The target is ferredoxin.

Target sequence: MIKYNILHYKEDCISCGACAAICPDFWEMDEEGMAHLKESHKVEDHWERQINSEDSRARNQEAAEACPVNIIKLQKID

Starting antibody Fv, numbered sequentially along each chain: VH: QVELVQSGAEVKKPGESLKISCKGSGYTFTSKFIGWVRQAPGKGLEWMGIILPGSGFIRYSPSFQGQVTISADKSISTAYLQWSSLKASDTAMYYCAREERLGDIFDFDYWGQGTLVTVSS VL: DIALTQPASVSGSPGQSITISCTGTSSDVKNLEYLSWYQQHPGKAPKLMIYEVSKRPSGVSNRFSGSKSGNTASLTISGLQAEDEADYYCSSVSRSVAGWVFGGGTKLTVL

Predicted complex (target, then binder):
């Protein structure tokens, strides 16, 4: 089973909205205009959510690649 | 051989509409942002907004929101910048530029040759 | 809504080194970590010279270098040549714009 962790450095978001437009199942714009990773939890200076399918990985990889400031990361879980 | 080719210069009167184009080639057009940058005569560069043609995502600079329309037709690898009613203050050079992540953020790595728009009575 | 400030002009003689500054706020442009430099000759499109403060794209001469200290970035051109006469713009992302901003530009004259 392949697992990935999505990391989101929300405080560095510039509010461009690309991630939510590309991947609305995972990303939304909150009331303050910042991007938010749905079903994520805060860990110190970032937000995290685990995923375990290739479809979810590929869709979030597309969102990460569209982020102008490179604040969405995908980490394989060992 | 990434190339951005813009439509030719325009001479217009106030109140007329205009749509200028930027055709991309030598890369996957739908996968990269196209930004529009304005340069008034003798002035500096101003970012106007971006489009990601694959998704249709558009972001405008606050200074240009509601002043112009950015669009794309991905079937012909072309981005557009459009005015419904030109003003004399719209006289400027307009560049399109491709955004690419060379470091941690997108940078404008390839630029079109520019389209000069002159609006005068 | 200027977030990046550049001197209007600088000048130098062939063979000299010159430096062009770009000053911004750390809160809007994240201590200039994302700062780029563009060169523009008259009548031509801008060309990316430096990205991520100090990195050069392929094909850009090593006479061009970038650095920063605090909230001021610097573009240094060594061995100044006549062809370096151009306008130079710094650029970065801005949270208040939710996009990109350019400095006001610096005209480099080679005397």
């Amino acid at each position: 089973m392949i697992k990935y962790n999505i990391l989101h450095y929300k405080e560095d978001c510039i509010s461009c909205g690309a991630c939510a437009a590309i991947c609305p199942d995972f990303w939304e714009m909150d009331e303050e205009g910042m991007a938010h990773l749905k079903e994520s939890h805060k860990v110190e200076d970032h937000w995290e959510r685990q995923i375990n399918s290739e479809d979810s990985r590929a869709r979030n990889q597309e969102a990460a690649e569209a982020c102008p400031v490179n604040i969405i990361k995908l980490q394989k879980i060992d | 051989q990434v190339e951005l080719v813009q439509s030719g210069a325009e001479v217009k009167k106030p109140g007329e509409s205009l749509k200028i184009s930027c055709k991309g080639s030598g890369y996957t057009f739908t996968s990269k942002f196209i930004g529009w940058v304005r340069q008034a005569p003798g002035k500096g560069l101003e970012w106007m907004g971006i489009i990601l043609p694959g998704s249709g995502f558009i972001r405008y600079s606050p200074s240009f929101q509601g002043q112009v329309t950015i669009s794309a037709d991905k079937s012909i690898s072309t981005a557009y910048l459009q005015w419904s009613s030109l003003k004399a203050s719209d006289t400027a050079m307009y560049y399109c530029a491709r955004e690419e992540r060379l470091g941690d953020i997108f940078d404008f790595d390839y630029w079109g040759q520019g389209t000069l728009v002159t609006v005068s009575s | 809504d200027i977030a990046l400030t550049q001197p209007a002009s600088v000048s130098g003689s062939p063979g000299q080194s010159i430096t062009i500054s770009c000053t911004g706020t750390s809160s809007d442009v994240k201590n200039l970590e994302y700062l780029s430099w563009y060169q523009q000759h008259p009548g031509k499109a801008p060309k990316l010279m430096i990205y991520e403060v100090s990195k050069r794209p392929s094909g850009v001469s090593n006479r061009f270098s970038g650095s920063k200290s605090g909230n001021t970035a610097s573009l240094t051109i060594s061995g100044l040549q006549a062809e370096d006469e151009a306008d130079y713009y710094c650029s970065s992302v801005s949270r208040s714009v939710a996009g990109w901003v350019f400095g006001g530009g610096t005209k480099l004259t080679v005397l």

All structures and binding effects here are computed rather than measured.

Round 1 makes heavy-chain substitutions D104T and F106Y in CDR-H3. D104 hydrogen-bonds to target N70, while F106 lies against target A66, C67 and P68 and shares a backbone hydrogen bond with P68. Predicted affinity: a large decline from the starting design, which remains the baseline. No reliable pose emerges to show which substitution is responsible.

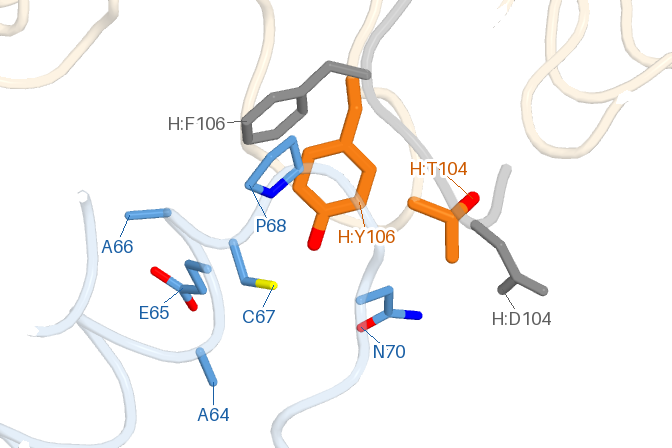
Heavy-chain D104T and F106Y near target A66, P68 and N70, with old side chains gray, new ones orange and target residues blue. Here and below, any dashes link polar atoms that lie close in one sampled model; the discussion ignores those that don't recur across predictions.

Round 2 pairs heavy-chain F57P and F106R. F57, in CDR-H2, covers target C16, G17, A18 and A21; F106 covers target A66 to P68. With both substitutions, the binder is predicted to grip far worse. Its placement is uncertain, but losing aromatic packing on two patches is a plausible cause.

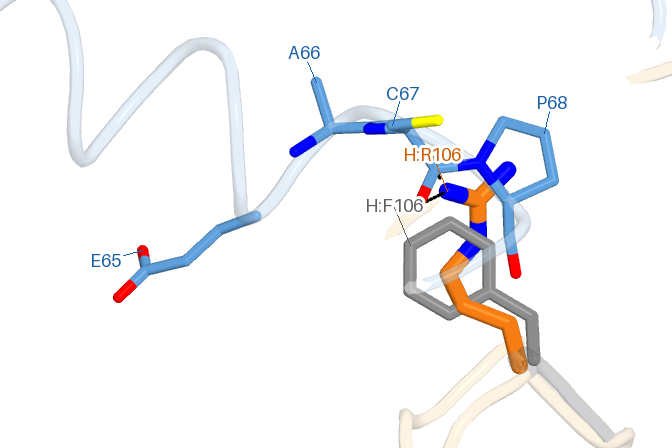
Heavy-chain F106R beside target E65 to P68.

Round 3 tries light-chain A98G in CDR-L3, where alanine grazes target I14, S15 and C16. The short version: better predicted binding, so A98G enters the baseline. Glycine grazes the same residues, and light-chain R95 gains packing against target I14. Removing the methyl group may let the loop settle more comfortably.

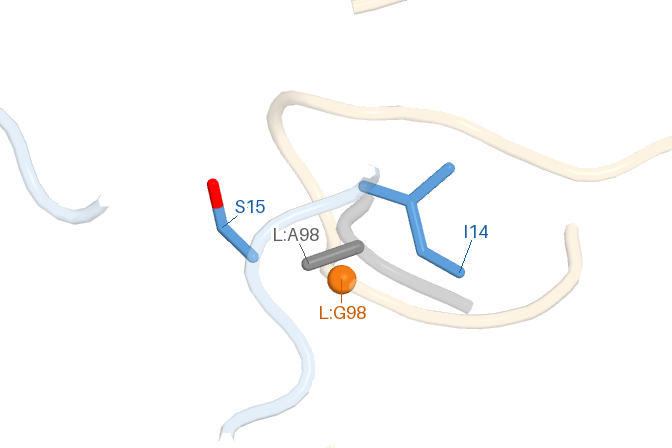
Light-chain A98G beside target I14 and S15.

Round 4 tests heavy-chain R101F in CDR-H3. The arginine hydrogen-bonds to the backbone of target E65 and C67 and rests against N70. As modeled, R101F appears to impair binding. The ring meets target P68 and N70 but cannot donate hydrogen bonds, which probably explains the cost. Heavy-chain F106 also loses target A66.

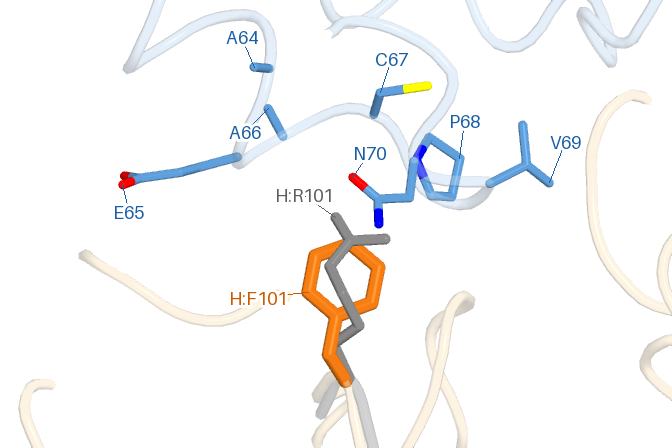
Heavy-chain R101F beside target A64 to N70.

Round 5 combines heavy-chain R101L and I105L. R101 bonds to the target backbone, and I105 sits against target P68 and V69. The pair is expected to leave the binder holding far less tightly. L101 only brushes target N70, and L105 has no lasting contact, suggesting that both polar anchoring and packing suffer.

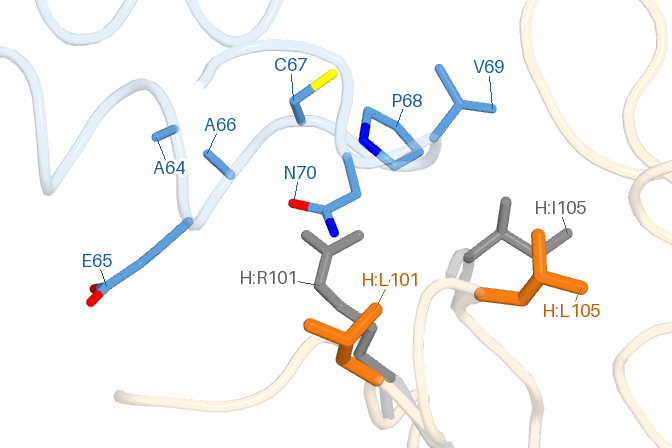
Heavy-chain R101L and I105L beside target A64 to N70.

Round 6 makes heavy-chain R101Q and light-chain G98A, replacing the arginine bonded to target E65 and C67 and the glycine skimming target I14 to C16. Affinity is estimated to be far below the baseline's. No dependable pose results. Alanine undoes round 3, and the shorter, neutral glutamine may add to the loss.

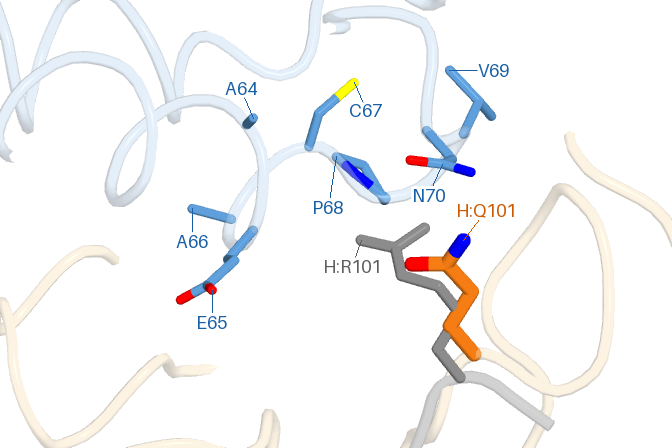
Heavy-chain R101Q near target E65, C67 and N70.

Round 7 introduces heavy-chain D104Y and light-chain R95Y. In this baseline, D104 grazes target P68 to N70, while R95, in CDR-L3, bonds to the backbone of target E11 and leans on I14. Predicted affinity: a steep decline from the baseline. The complex is too uncertain for contacts to explain it.

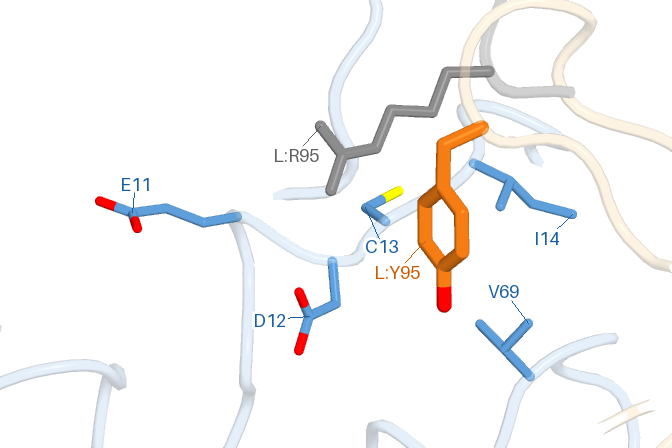
Light-chain R95Y near target E11 to I14 and V69.

Round 8 joins heavy-chain F57V and I105L. F57 rests on target G17, A18 and A21, and I105 on target P68 and V69. With these substitutions, the modeled grip is much worse. There is no trustworthy pose, but both positions stay hydrophobic, so size or shape may matter at one or both.

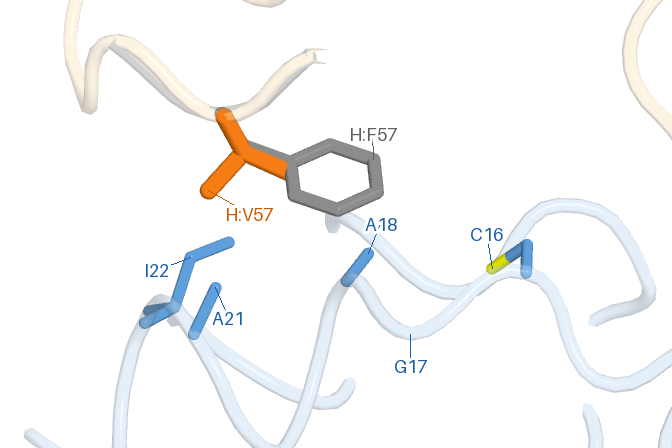
Heavy-chain F57V, laid onto the earlier design's pose, near target G17, A18 and A21.

Round 9 tries heavy-chain F57Y and light-chain R95Y, changing the ring over target G17, A18 and A21 and the arginine at target E11 and I14. In short, predicted binding is far worse, and the binder finds no convincing placement. R95Y is shared with round 7, making it a suspect, though neither round isolates it.

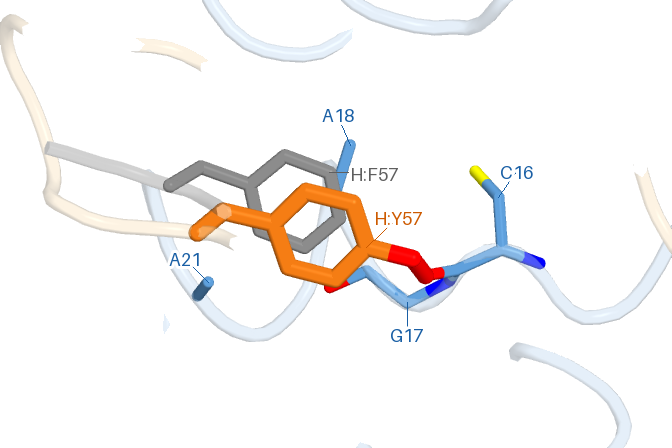
Heavy-chain F57Y beside target C16, G17, A18 and A21.

Round 10 makes heavy-chain F33M in CDR-H1 and light-chain E33K in CDR-L1. F33 contacts target A66, while E33 has no stable target partner. The modeled pair appears to enhance binding, and both are carried forward. M33 only skims target A18 and A66, K33 remains unengaged, and heavy-chain F106 gains packing against target C67. The charge reversal may suit this acidic target, but the two effects cannot be separated.

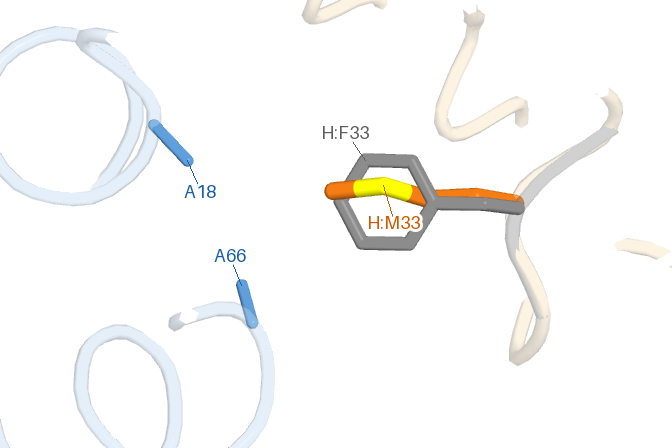
Heavy-chain F33M beside target A18 and A66.

Round 11 combines heavy-chain M33F and F106R. M33 lightly touches target A18 and A66, and F106 spans target A66 to P68. The pair is predicted to leave the binder holding less tightly. F33 regains packing on target A66. R106 bonds to the backbone of target E65 and A66 and still meets P68, but these contacts may not replace the ring's broader packing and the lost backbone bond to P68.

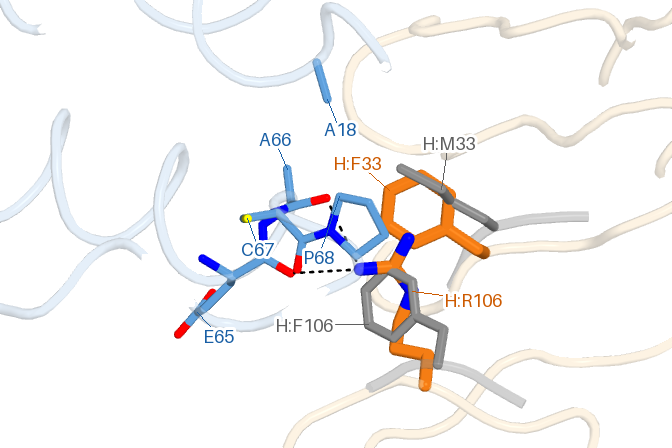
Heavy-chain M33F and F106R near target A18 and E65 to P68.

Round 12 tests light-chain G98F, where glycine just reaches target I14 to C16. This variant's affinity is estimated to be far lower than the baseline's. F98 presses on target S15, and heavy-chain F57 and R59 gain contacts with target C16, while light-chain Y34 loses target V69. Glycine outperforms both alanine and phenylalanine, suggesting little room for a side chain here.

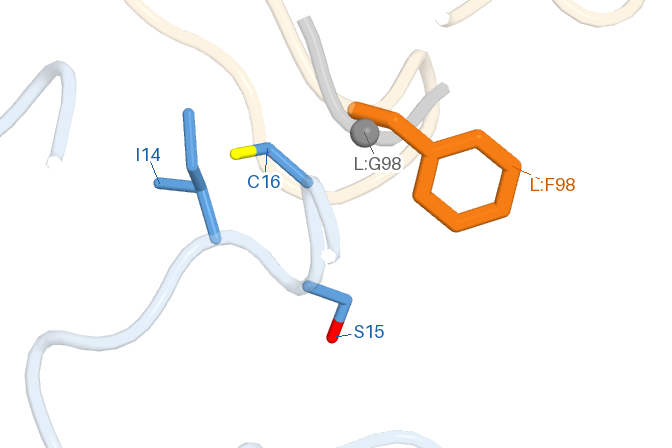
Light-chain G98F beside target I14, S15 and C16.

Round 13 pairs heavy-chain R101K with light-chain K33R. R101 bonds to the backbone of target E65 and C67; K33 has no regular partner. Predicted affinity: a decline from the baseline. K101 bonds to target N70 and the backbone of A64 and C67, R33 forms a salt bridge with target D12, and heavy-chain F106 loses target C67. Both charges are conserved, so geometry may be the difference.

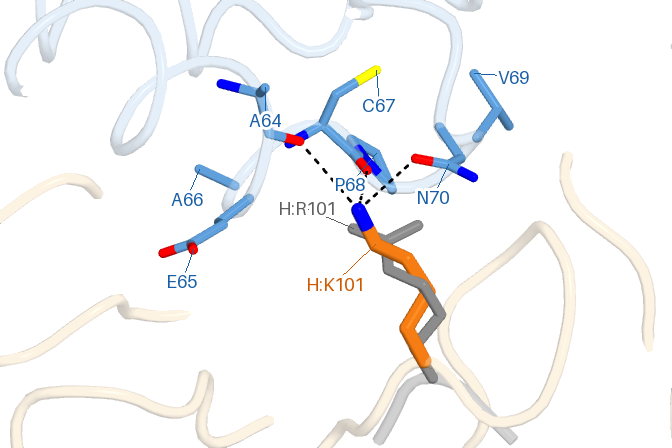
Heavy-chain R101K near target A64, E65, C67 and N70.

Round 14 makes heavy-chain I105S and light-chain K30G. I105 rests on target P68 and V69. K30, in CDR-L1, bonds to the backbone of target E11 and forms a salt bridge with D12. With both substitutions, the predicted grip is about the same, and the baseline stands. S105 only grazes its old partners and G30 has no lasting contact, so the original interactions seem dispensable, unless opposing effects cancel.

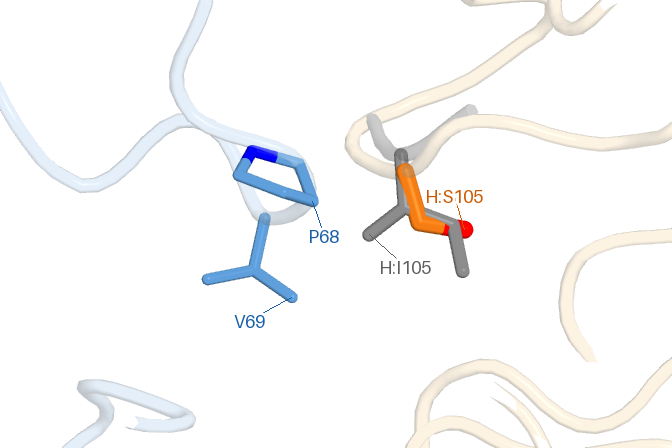
Heavy-chain I105S beside target P68 and V69.

Round 15 tries heavy-chain R101Y and I105R, replacing the donor to target E65 and C67 and the side chain on target P68 and V69. The short version: much worse computed binding. Both new residues merely brush target N70, and heavy-chain F106 loses its backbone bond to target P68. Heavy-chain M33 gains packing on target A66 and heavy-chain D104 a backbone bond to target N70, apparently too little to compensate.

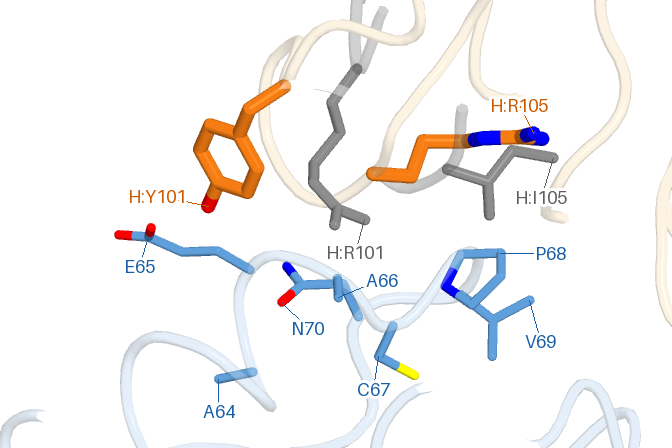
Heavy-chain R101Y and I105R beside target A64 to N70.

Round 16 tests light-chain R95I. Here the arginine bonds to the backbone of target E11 and C13 and lies along I14 and M34. As modeled, the substitution appears to weaken binding. I95 only skims target C13 to S15, and heavy-chain F106 loses target C67. Arginine's reach and hydrogen-bond donors are probably what isoleucine lacks.

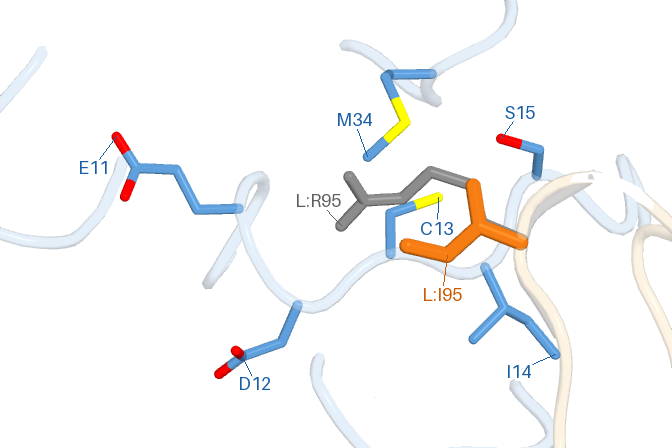
Light-chain R95I near target E11 to S15 and M34.

Round 17 combines heavy-chain F57L and R59D in CDR-H2. F57 covers target G17, A18 and A21, and R59 touches target C16. The pair is expected to leave binding far looser. No pose is reliable, but losing the ring or adding negative charge near an acidic target could each contribute.

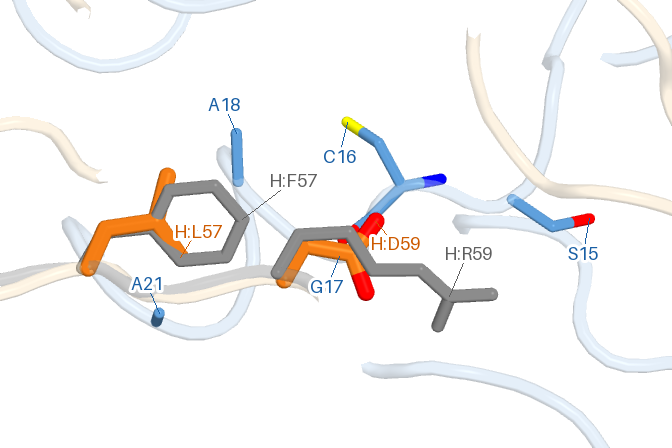
Heavy-chain F57L and R59D near target S15 to A18 and A21.

Round 18 makes heavy-chain M33Y and light-chain Y34L. M33 grazes target A18 and A66, while Y34, in CDR-L1, sits against target V69. Affinity is estimated to be higher than the baseline's, and both substitutions are kept. Y33 packs against target A66 and hydrogen-bonds to its backbone, L34 only brushes target V69, and heavy-chain S55 gains contact with target I22. Tyrosine's ring and hydroxyl offer a plausible explanation, though neither substitution is tested alone.

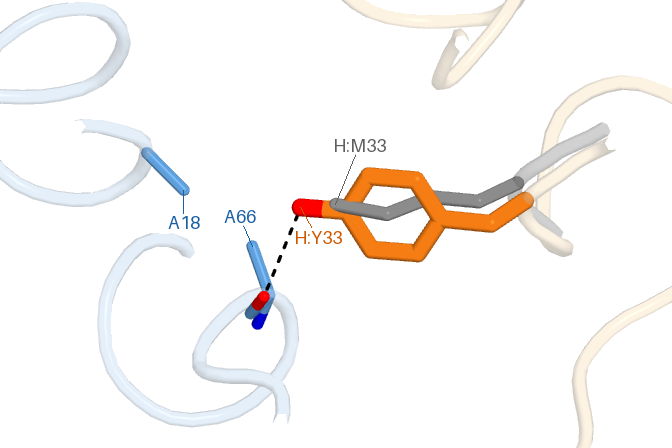
Heavy-chain M33Y beside target A18 and A66.

The best design overall carries heavy-chain F33Y and light-chain E33K, Y34L and A98G. It is predicted to bind far better than the start, with a confidently modeled interface.

Final sequence: VH: QVELVQSGAEVKKPGESLKISCKGSGYTFTSKYIGWVRQAPGKGLEWMGIILPGSGFIRYSPSFQGQVTISADKSISTAYLQWSSLKASDTAMYYCAREERLGDIFDFDYWGQGTLVTVSS VL: DIALTQPASVSGSPGQSITISCTGTSSDVKNLKLLSWYQQHPGKAPKLMIYEVSKRPSGVSNRFSGSKSGNTASLTISGLQAEDEADYYCSSVSRSVGGWVFGGGTKLTVL

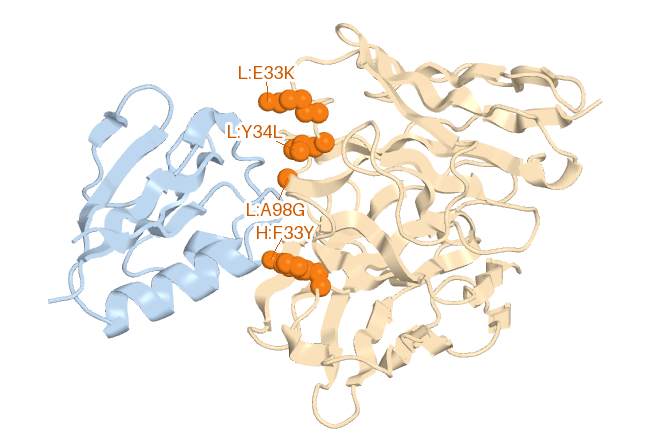
The final complex, with the target pale blue, the binder pale orange and side chains that differ from the start as orange spheres.

The predictions favor long hydrogen-bond donors that reach the target's exposed backbone: heavy-chain R101 at target E65 and C67, and light-chain R95 at target E11 and C13. They also favor aromatic rings over small target residues, although that evidence comes from paired substitutions. Heavy-chain F57 covers target G17, A18 and A21, heavy-chain F106 covers target A66 to P68, and heavy-chain Y33 both packs and bonds at target A66. Light-chain V93 and W100, never varied, add packing around target V69 and P68.

Light-chain position 98 does best with glycine, whereas heavy-chain I105 and light-chain K30 can shrink together with little predicted change. The changes to avoid are replacing either anchoring arginine, adding bulk at light-chain 98 and, less certainly, replacing heavy-chain F57 or F106.